# Substitutions in a minibinder against an ArnR1-like winged helix-turn-helix protein

Target, an ArnR1-like winged helix-turn-helix domain-containing protein from Candidatus Bathyarchaeota archaeon: MYTINISSFISGFLARSFKYRDRTTIVTDILKSISNSPFGKKKTQIMQSANLNYTQANRYIKLLIMNGFILITDTETYKITTKGLRFLQTVEQQKIRTRLM

Starting minibinder, 94 residues: SLQEDYEIRIFLVKFKIGDIKDNIQSVLNDVRARMDAKGKNGDGLSDAEAAALMTPAERLEYDQLQKNLAKQQALLKRLKARLAEVIAAIKAAQ

Predicted complex (target, then binder):
């Protein structure tokens, strides 16, 4: 029988959790960035404000459009939808309740 | 709307599943890196081979991640079923 090192387990878990920005945080950063602009933001503005590379931006923007959280305008800017705002409210309520980062 | 609420929850659960899968891969890759440092071809290990070489601390973390994954996958299945019921009810009322 071997002893589980609880301190080592907790340290490994915390380091892994802080190593990369999780998917929900990335989407929240994107939606918050877009919501701050009433006329919408261009992809490059979203990349800068949400700290995304080109591959991440294309992947997440496609997913957000497909799920109805954002839409693209005639001038190739992205605007948040009412469904996207409801998503932000849901995530913010969960953060307050859990107190986890 | 009720439909939108389920869609938002499904999106969040799908993202959580992706994050858990990434963390499982990260634990396995820690094992591979440790074996490479010992000159034992860690990069060539399959997931099953890497899982067999875990430390007790890594095993505990891996087992917890697998439990959480199964929990989220079960939740996703239930949410998808409830969304289908909501959509059918909306169609029946039209």
């Amino acid at each position: 029988m071997y002893t589980i090192n609880i301190s080592s387990f907790i340290s490994g878990f915390l380091a892994r959790s802080f190593k990369y920005r999780d998917r929900t945080t990335i989407v929240t950063d994107i939606l918050k960035s877009i919501s701050n602009s009433p006329f919408g933001k261009k992809k490059t503005q979203i990349m800068q404000s949400a700290n995304l590379n080109y591959t991440q931006a294309n992947r997440y923007i496609k997913l957000l459009i497909m799920n109805g959280f954002i839409l693209i305008t005639d001038t190739e800017t992205y605007k948040i939808t009412t469904k996207g705002l409801r998503f932000l409210q849901t995530v913010e309520q969960q953060k307050i309740r859990t107190r986890l980062m | 709307s009720l439909q939108e609420d389920y869609e938002i929850r499904i999106f969040l659960v799908k993202f959580k599943i992706g994050d858990i899968k990434d963390n499982i891969q990260s634990v396995l890759n820690d094992v591979r890196a440790r074996m490479d440092a010992k000159g034992k071809n860690g990069d060539g290990l399959s997931d099953a081979e890497a899982a067999a070489l875990m430390t007790p601390a890594e095993r505990l973390e891996y087992d917890q991640l697998q439990k959480n994954l199964a929990k989220q996958q079960a939740l996703l299945k239930r949410l998808k079923a409830r969304l289908a019921e909501v959509i059918a009810a909306i169609k029946a009322a039209q």

The target site comprised a hydrophobic patch (Val27, Leu63, Phe69, Phe87) flanked by basic residues (Arg16, Arg23, Lys83, Arg86). Binder helix 1 lay across it, with additional contacts from helix 3. All structures and effects on binding were computed rather than measured, each outcome reflecting a prediction model's assessment of the interface.

Each trial modified the running best, initially the starting design. Residues belong to the binder unless assigned to the target.

## Trial 1

Asp5Glu + Asp19Tyr made predicted binding far weaker. In helix 1, Glu5 lost the salt bridge to target Arg86 despite keeping its charge. Tyr19 gave up both a salt bridge and a backbone hydrogen bond with target Arg23, suggesting that short acidic side chains suited these arginines.

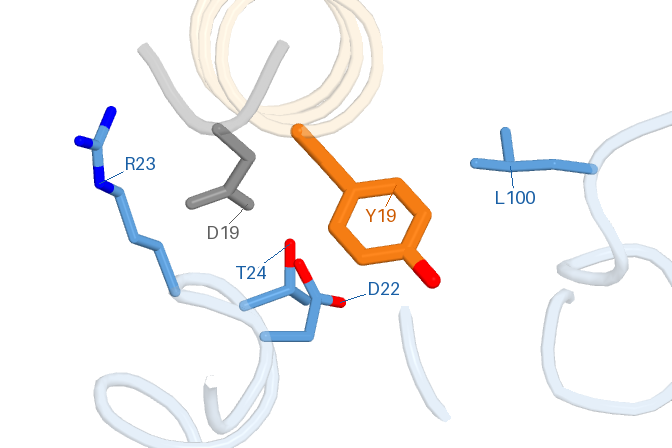
Asp19Tyr near target Asp22 and Arg23, with the old side chain gray, the new one orange and target residues blue. In every panel, a dashed line is a polar contact in that particular model; the text counts only contacts that most of the models share.

## Trial 2

Ser1Ala + Glu7Arg + Ala57Leu was far inferior by the score. Leu57 in helix 3 gained packing against target Phe9, but the salt bridges from positions 4, 5 and 7 to target Lys83 and Arg86 disappeared. Charge reversal beside that basic pair was a plausible cause.

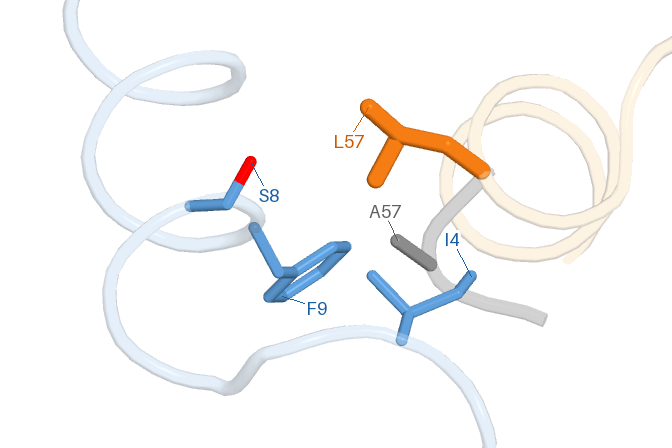
Ala57Leu beside target Ile4, Ser8 and Phe9.

## Trial 3

With Phe11Met + Phe15Tyr, the modelled interface deteriorated. Phe11, in helix 1, had touched target Val27, Asn67, Phe69 and Phe87; methionine retained only the asparagine contact. Tyr15 added a hydrogen bond to target Asn67, apparently without compensating.

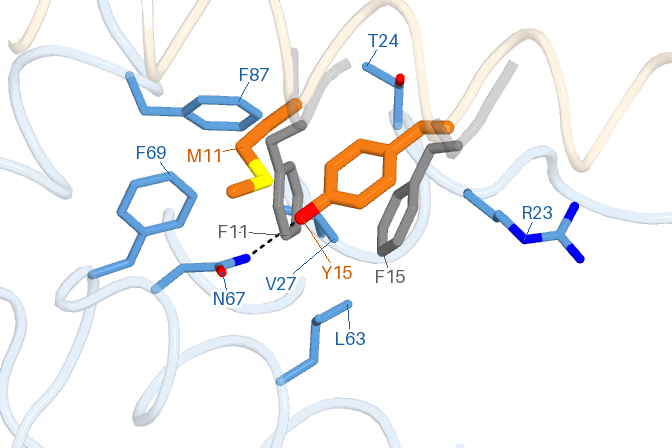
Phe11Met and Phe15Tyr among target Val27, Asn67, Phe69 and Phe87.

## Trial 4

The predicted effect of Ile8Trp + Glu61Arg was strongly negative, and the binder could not be placed reliably. Tryptophan may have crowded the space Ile8 filled against target Phe69 and Phe87, while Arg61 removed an acidic partner of target Arg16.

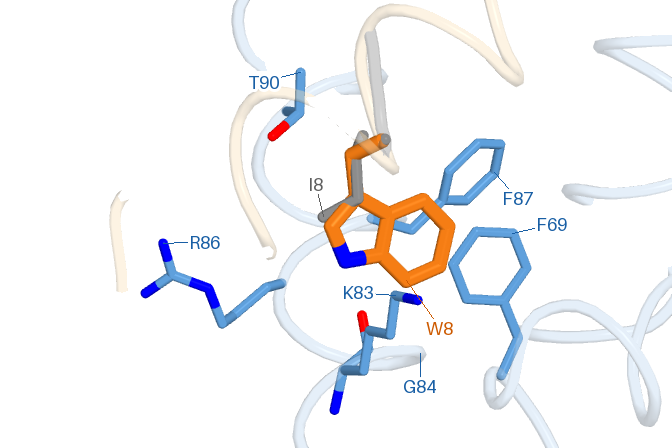
Ile8Trp, overlaid on the earlier pose, near target Phe69, Arg86 and Phe87.

## Trial 5

Ile8Phe + Ser26Lys + Ala57Pro left predicted binding about the same and was not retained. Phe8 kept the isoleucine's partners and added target Lys83, Lys26 reached target Tyr20, and Pro57 met target Asn5 and Phe9. Losses elsewhere, including the Asp5 salt bridge, may have offset these gains.

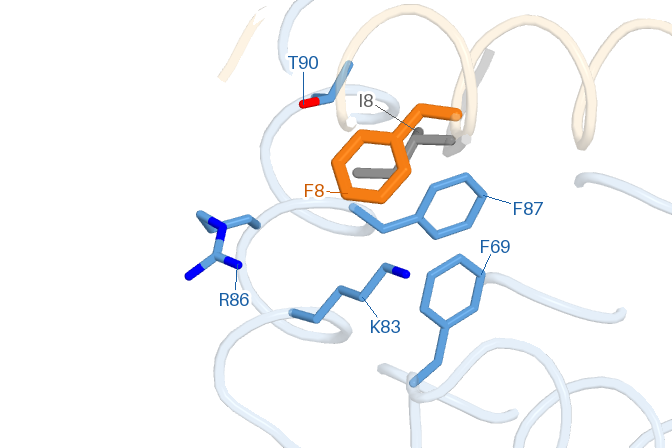
Ile8Phe among target Phe69, Lys83, Phe87 and Thr90.

## Trial 6

Ile8Val + Val27Ile + Glu61Arg was inferior by the score. The shorter Val8 no longer reached target Phe69 or Arg86. Ile27 and Arg61 both lost contact with target Arg16, the latter plausibly through charge repulsion.

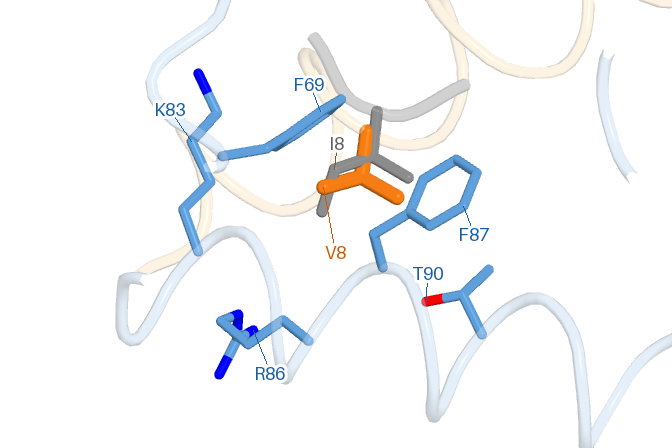
Ile8Val beside target Phe69, Arg86, Phe87 and Thr90.

## Trial 7

Predicted binding was tested next for Glu4His + Ser26Leu and was weaker. His4 replaced a salt bridge to target Arg86 with a hydrogen bond and packing. Leu26 reached target Tyr20 but lost serine's hydrogen bond to target Arg16, and the Glu7 salt bridge also disappeared.

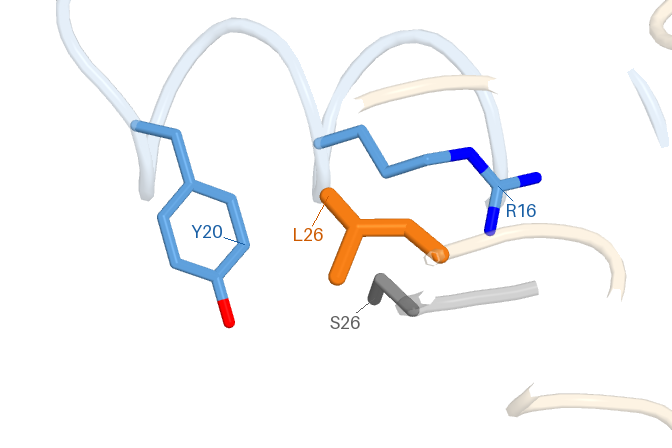
Ser26Leu near target Arg16 and Tyr20.

## Trial 8

Phe11Ile + Asp22Leu + Ser26Thr had a negative predicted effect. Ile11 fell short of target Val27 and Phe87, and uncharged Leu22 could not keep the salt bridge to target Arg23. Thr26 rested against target Arg16 without the former hydrogen bond.

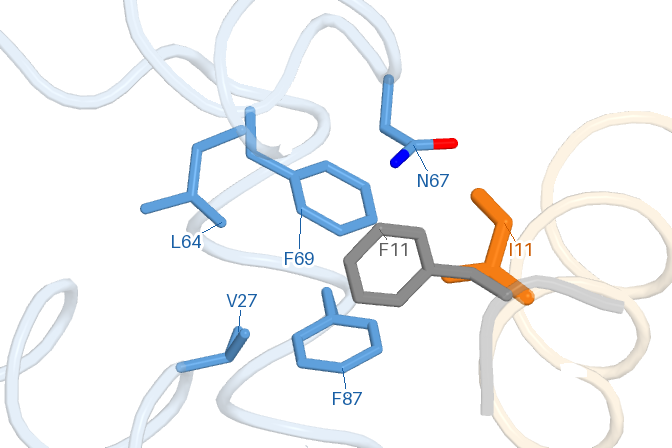
Phe11Ile among target Val27, Asn67, Phe69 and Phe87.

## Trial 9

Asp5Trp + Phe11Asn + Pro56Gln was about equal by the score, so the starting design remained the running best. Asn11 only grazed the hydrophobic patch, while Trp5 and Gln56 lost target Arg86 and Tyr2, respectively. The contacts did not explain why these losses were tolerated.

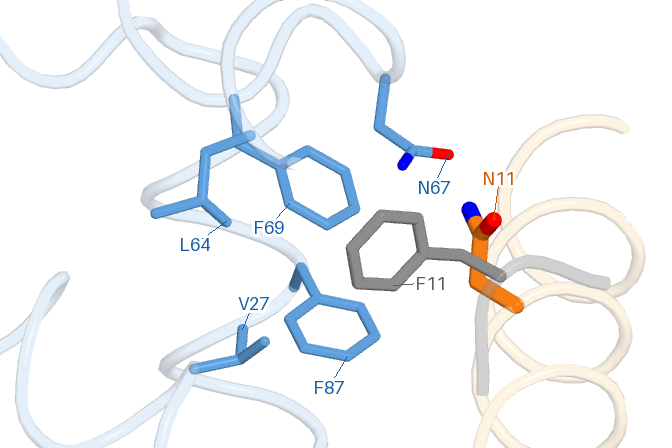
Phe11Asn near target Asn67, Phe69 and Phe87.

## Trial 10

With Phe15Gln + Ser26Gln + Asp30Tyr, the modelled interface improved greatly, and this became the running best. Phe15 had packed against target Arg23, Val27, Tyr60 and Leu63, whereas Gln15 made only glancing contacts. Positions 26 and 30 lost their polar bonds to target Arg16. These reduced contacts did not account for the gain, although a smaller polar residue at position 15 may have seated helix 1 more comfortably.

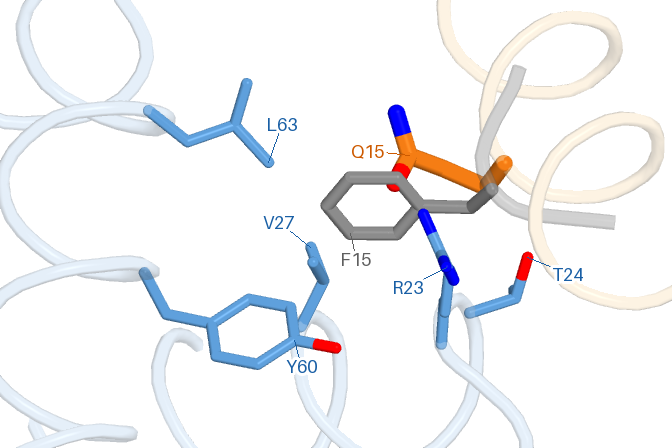
Phe15Gln among target Arg23, Thr24, Tyr60 and Leu63.

## Trial 11

Ile8Val + Gln15Val + Gly18Ser was far inferior to the new running best by the score. Val8 lost target Phe69, and Ser18 leaned against target Arg23. Val15 contacted target Arg23 and Thr24, where a branched nonpolar side chain may have been less suitable than an amide.

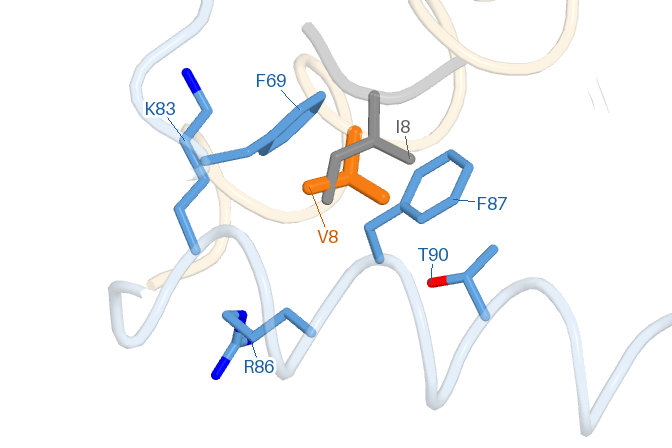
Ile8Val near target Phe69, Arg86 and Phe87.

## Trial 12

Gln15Asn + Gln26Asp gave stronger predicted binding, and both substitutions were carried forward. Where the glutamines had made only light contact, Asn15 packed against target Arg23 and hydrogen-bonded to target Thr24, and Asp26 formed a salt bridge with target Arg16. Either short polar side chain could have contributed.

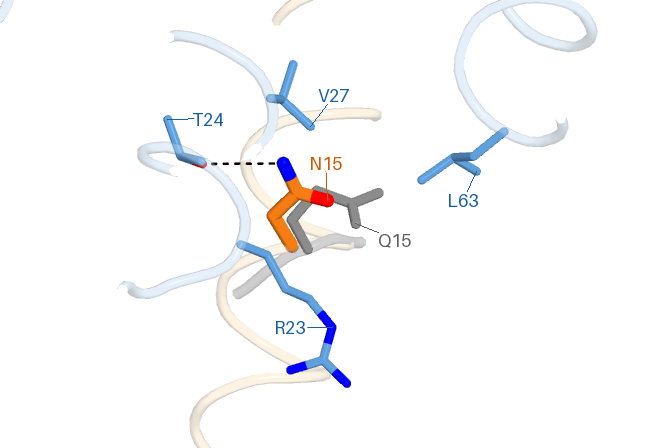
Gln15Asn beside target Arg23, Thr24 and Val27.

## Trial 13

After Ile8Val + Asn15Ile, the modelled interface deteriorated sharply. Val8 traded target Thr90 for target Lys83. Ile15 gained packing against target Val27 but could not hydrogen-bond to target Thr24, consistent with polarity mattering more than added bulk there.

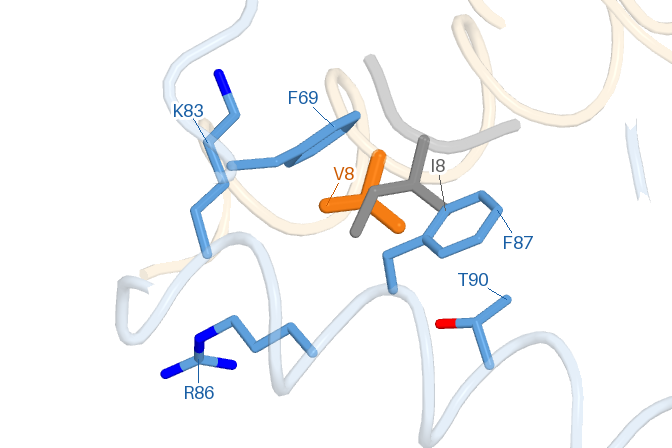
Ile8Val among target Phe69, Lys83, Phe87 and Thr90.

## Trial 14

Gly18Asp + Asn23Lys + Leu76Ala had an essentially neutral predicted effect and was not adopted. Asp18 preserved glycine's backbone hydrogen bond to target Arg23, adding packing but no salt bridge. Positions 23 and 76 had no stable target contact before or after.

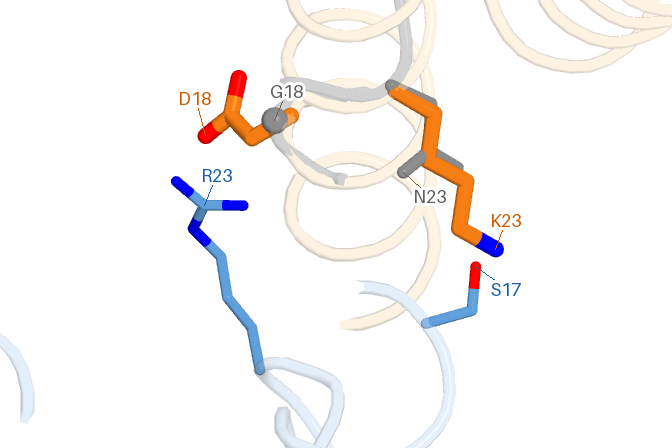
Gly18Asp and Asn23Lys with target Ser17 and Arg23.

## Trial 15

For Phe11Ala + Leu12Lys, predicted binding was far weaker, and no reliable arrangement emerged. Alanine removed the ring spanning the hydrophobic patch, and lysine introduced a charge where leucine had met target Thr24 and Phe87. Together they probably removed too much nonpolar surface.

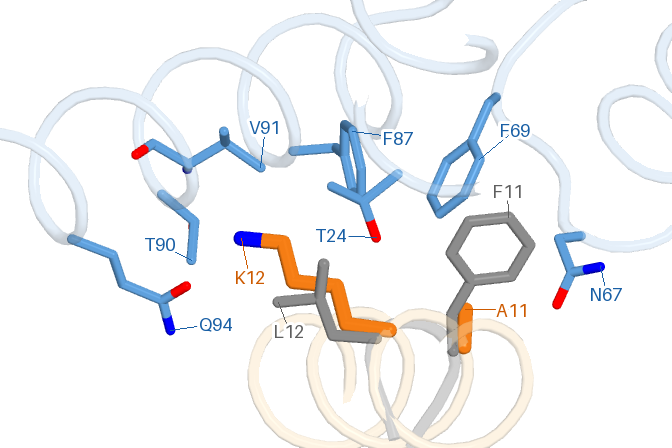
Phe11Ala and Leu12Lys, overlaid on the earlier pose, near target Thr24, Phe69 and Phe87.

## Trial 16

Asp5Asn + Phe11Lys + Asn23Gln had a strongly negative predicted effect, leaving the binder's placement uncertain. Asn5 lacked the charge that had paired with target Arg86. Since uncharged replacements at positions 5 and 11 were tolerated in trial 9, burying Lys11 was the likelier difficulty.

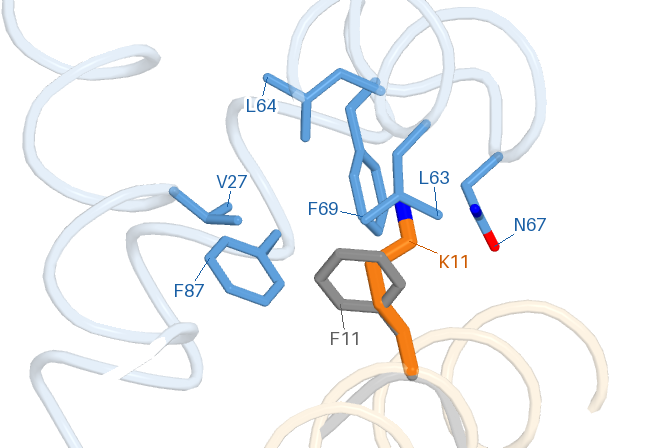
Phe11Lys, overlaid on the earlier pose, among target Val27, Leu63, Phe69 and Phe87.

## Trial 17

Ile8Arg + Leu12Lys + Asp19Phe was far inferior by the score and yielded no dependable complex. Both aliphatic neighbours of target Phe87 became cationic, while an acidic partner of target Arg23 became aromatic, presumably mismatching both regions.

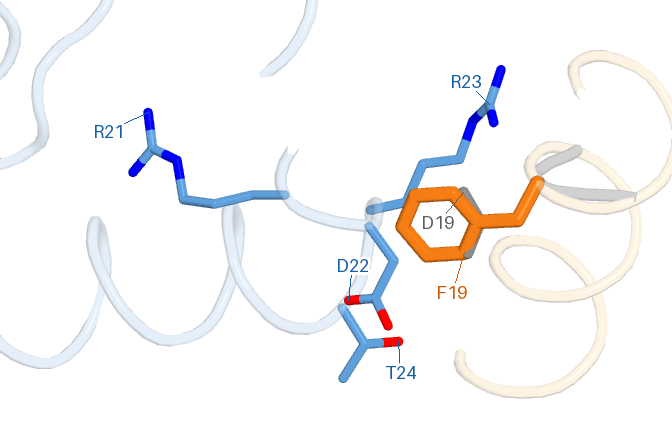
Asp19Phe, overlaid on the earlier pose, beside target Asp22 and Arg23.

## Trial 18

Asn15Phe + Gly18Asp made predicted binding much weaker. Phe15 recovered its original packing but lost the hydrogen bond to target Thr24. Asp18 made the same contacts as in the neutral trial 14, pointing to phenylalanine as the probable cause.

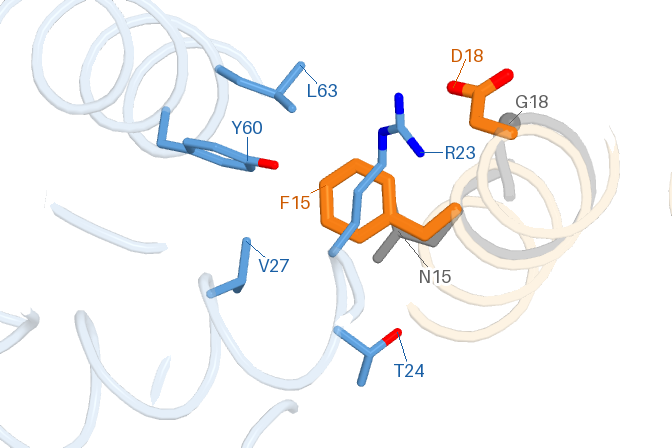
Asn15Phe and Gly18Asp near target Arg23, Thr24, Tyr60 and Leu63.

## Overall best design

The trial 12 design was best overall, far superior to the start by the score. It carried Phe15Asn + Ser26Asp + Asp30Tyr.

Final sequence: SLQEDYEIRIFLVKNKIGDIKDNIQDVLNYVRARMDAKGKNGDGLSDAEAAALMTPAERLEYDQLQKNLAKQQALLKRLKARLAEVIAAIKAAQ

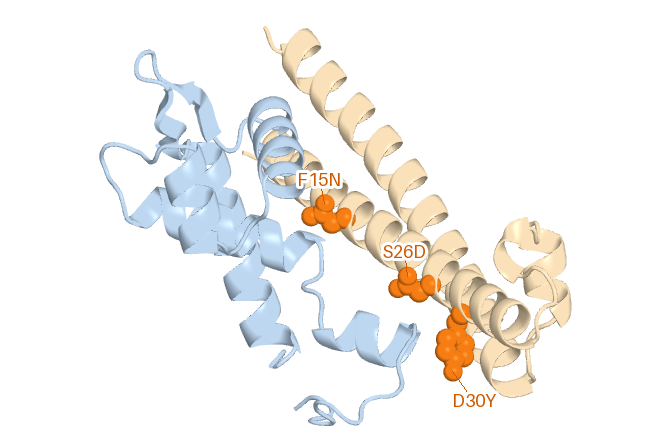
The final complex, with the target pale blue, the binder pale orange and side chains differing from the start as orange spheres.

## What the target wants from a binder

The predictions favored a helix presenting hydrophobic Ile8, Phe11 and Leu12 to the patch around target Phe69 and Phe87. Phe8 and Asn11 were each tolerated in one combination. Every variant with valine or tryptophan at position 8, or a positive charge at 8, 11 or 12, fared worse, although each carried other substitutions.

At position 15, the predictions favored an amide, with asparagine hydrogen-bonding to target Thr24 in the best design. Variants with hydrophobic residues there scored worse despite ample packing.

Around this core, the favored design paired acids with target bases: Asp5 with target Arg86, Glu7 with target Lys83, Asp19 and Asp22 with target Arg23, and Asp26 with target Arg16. Binder Val27, Tyr30 and Glu61 packed against target Phe13. Arginine at position 7 or 61 and aromatic residues at position 19 appeared only in inferior variants and seemed best avoided.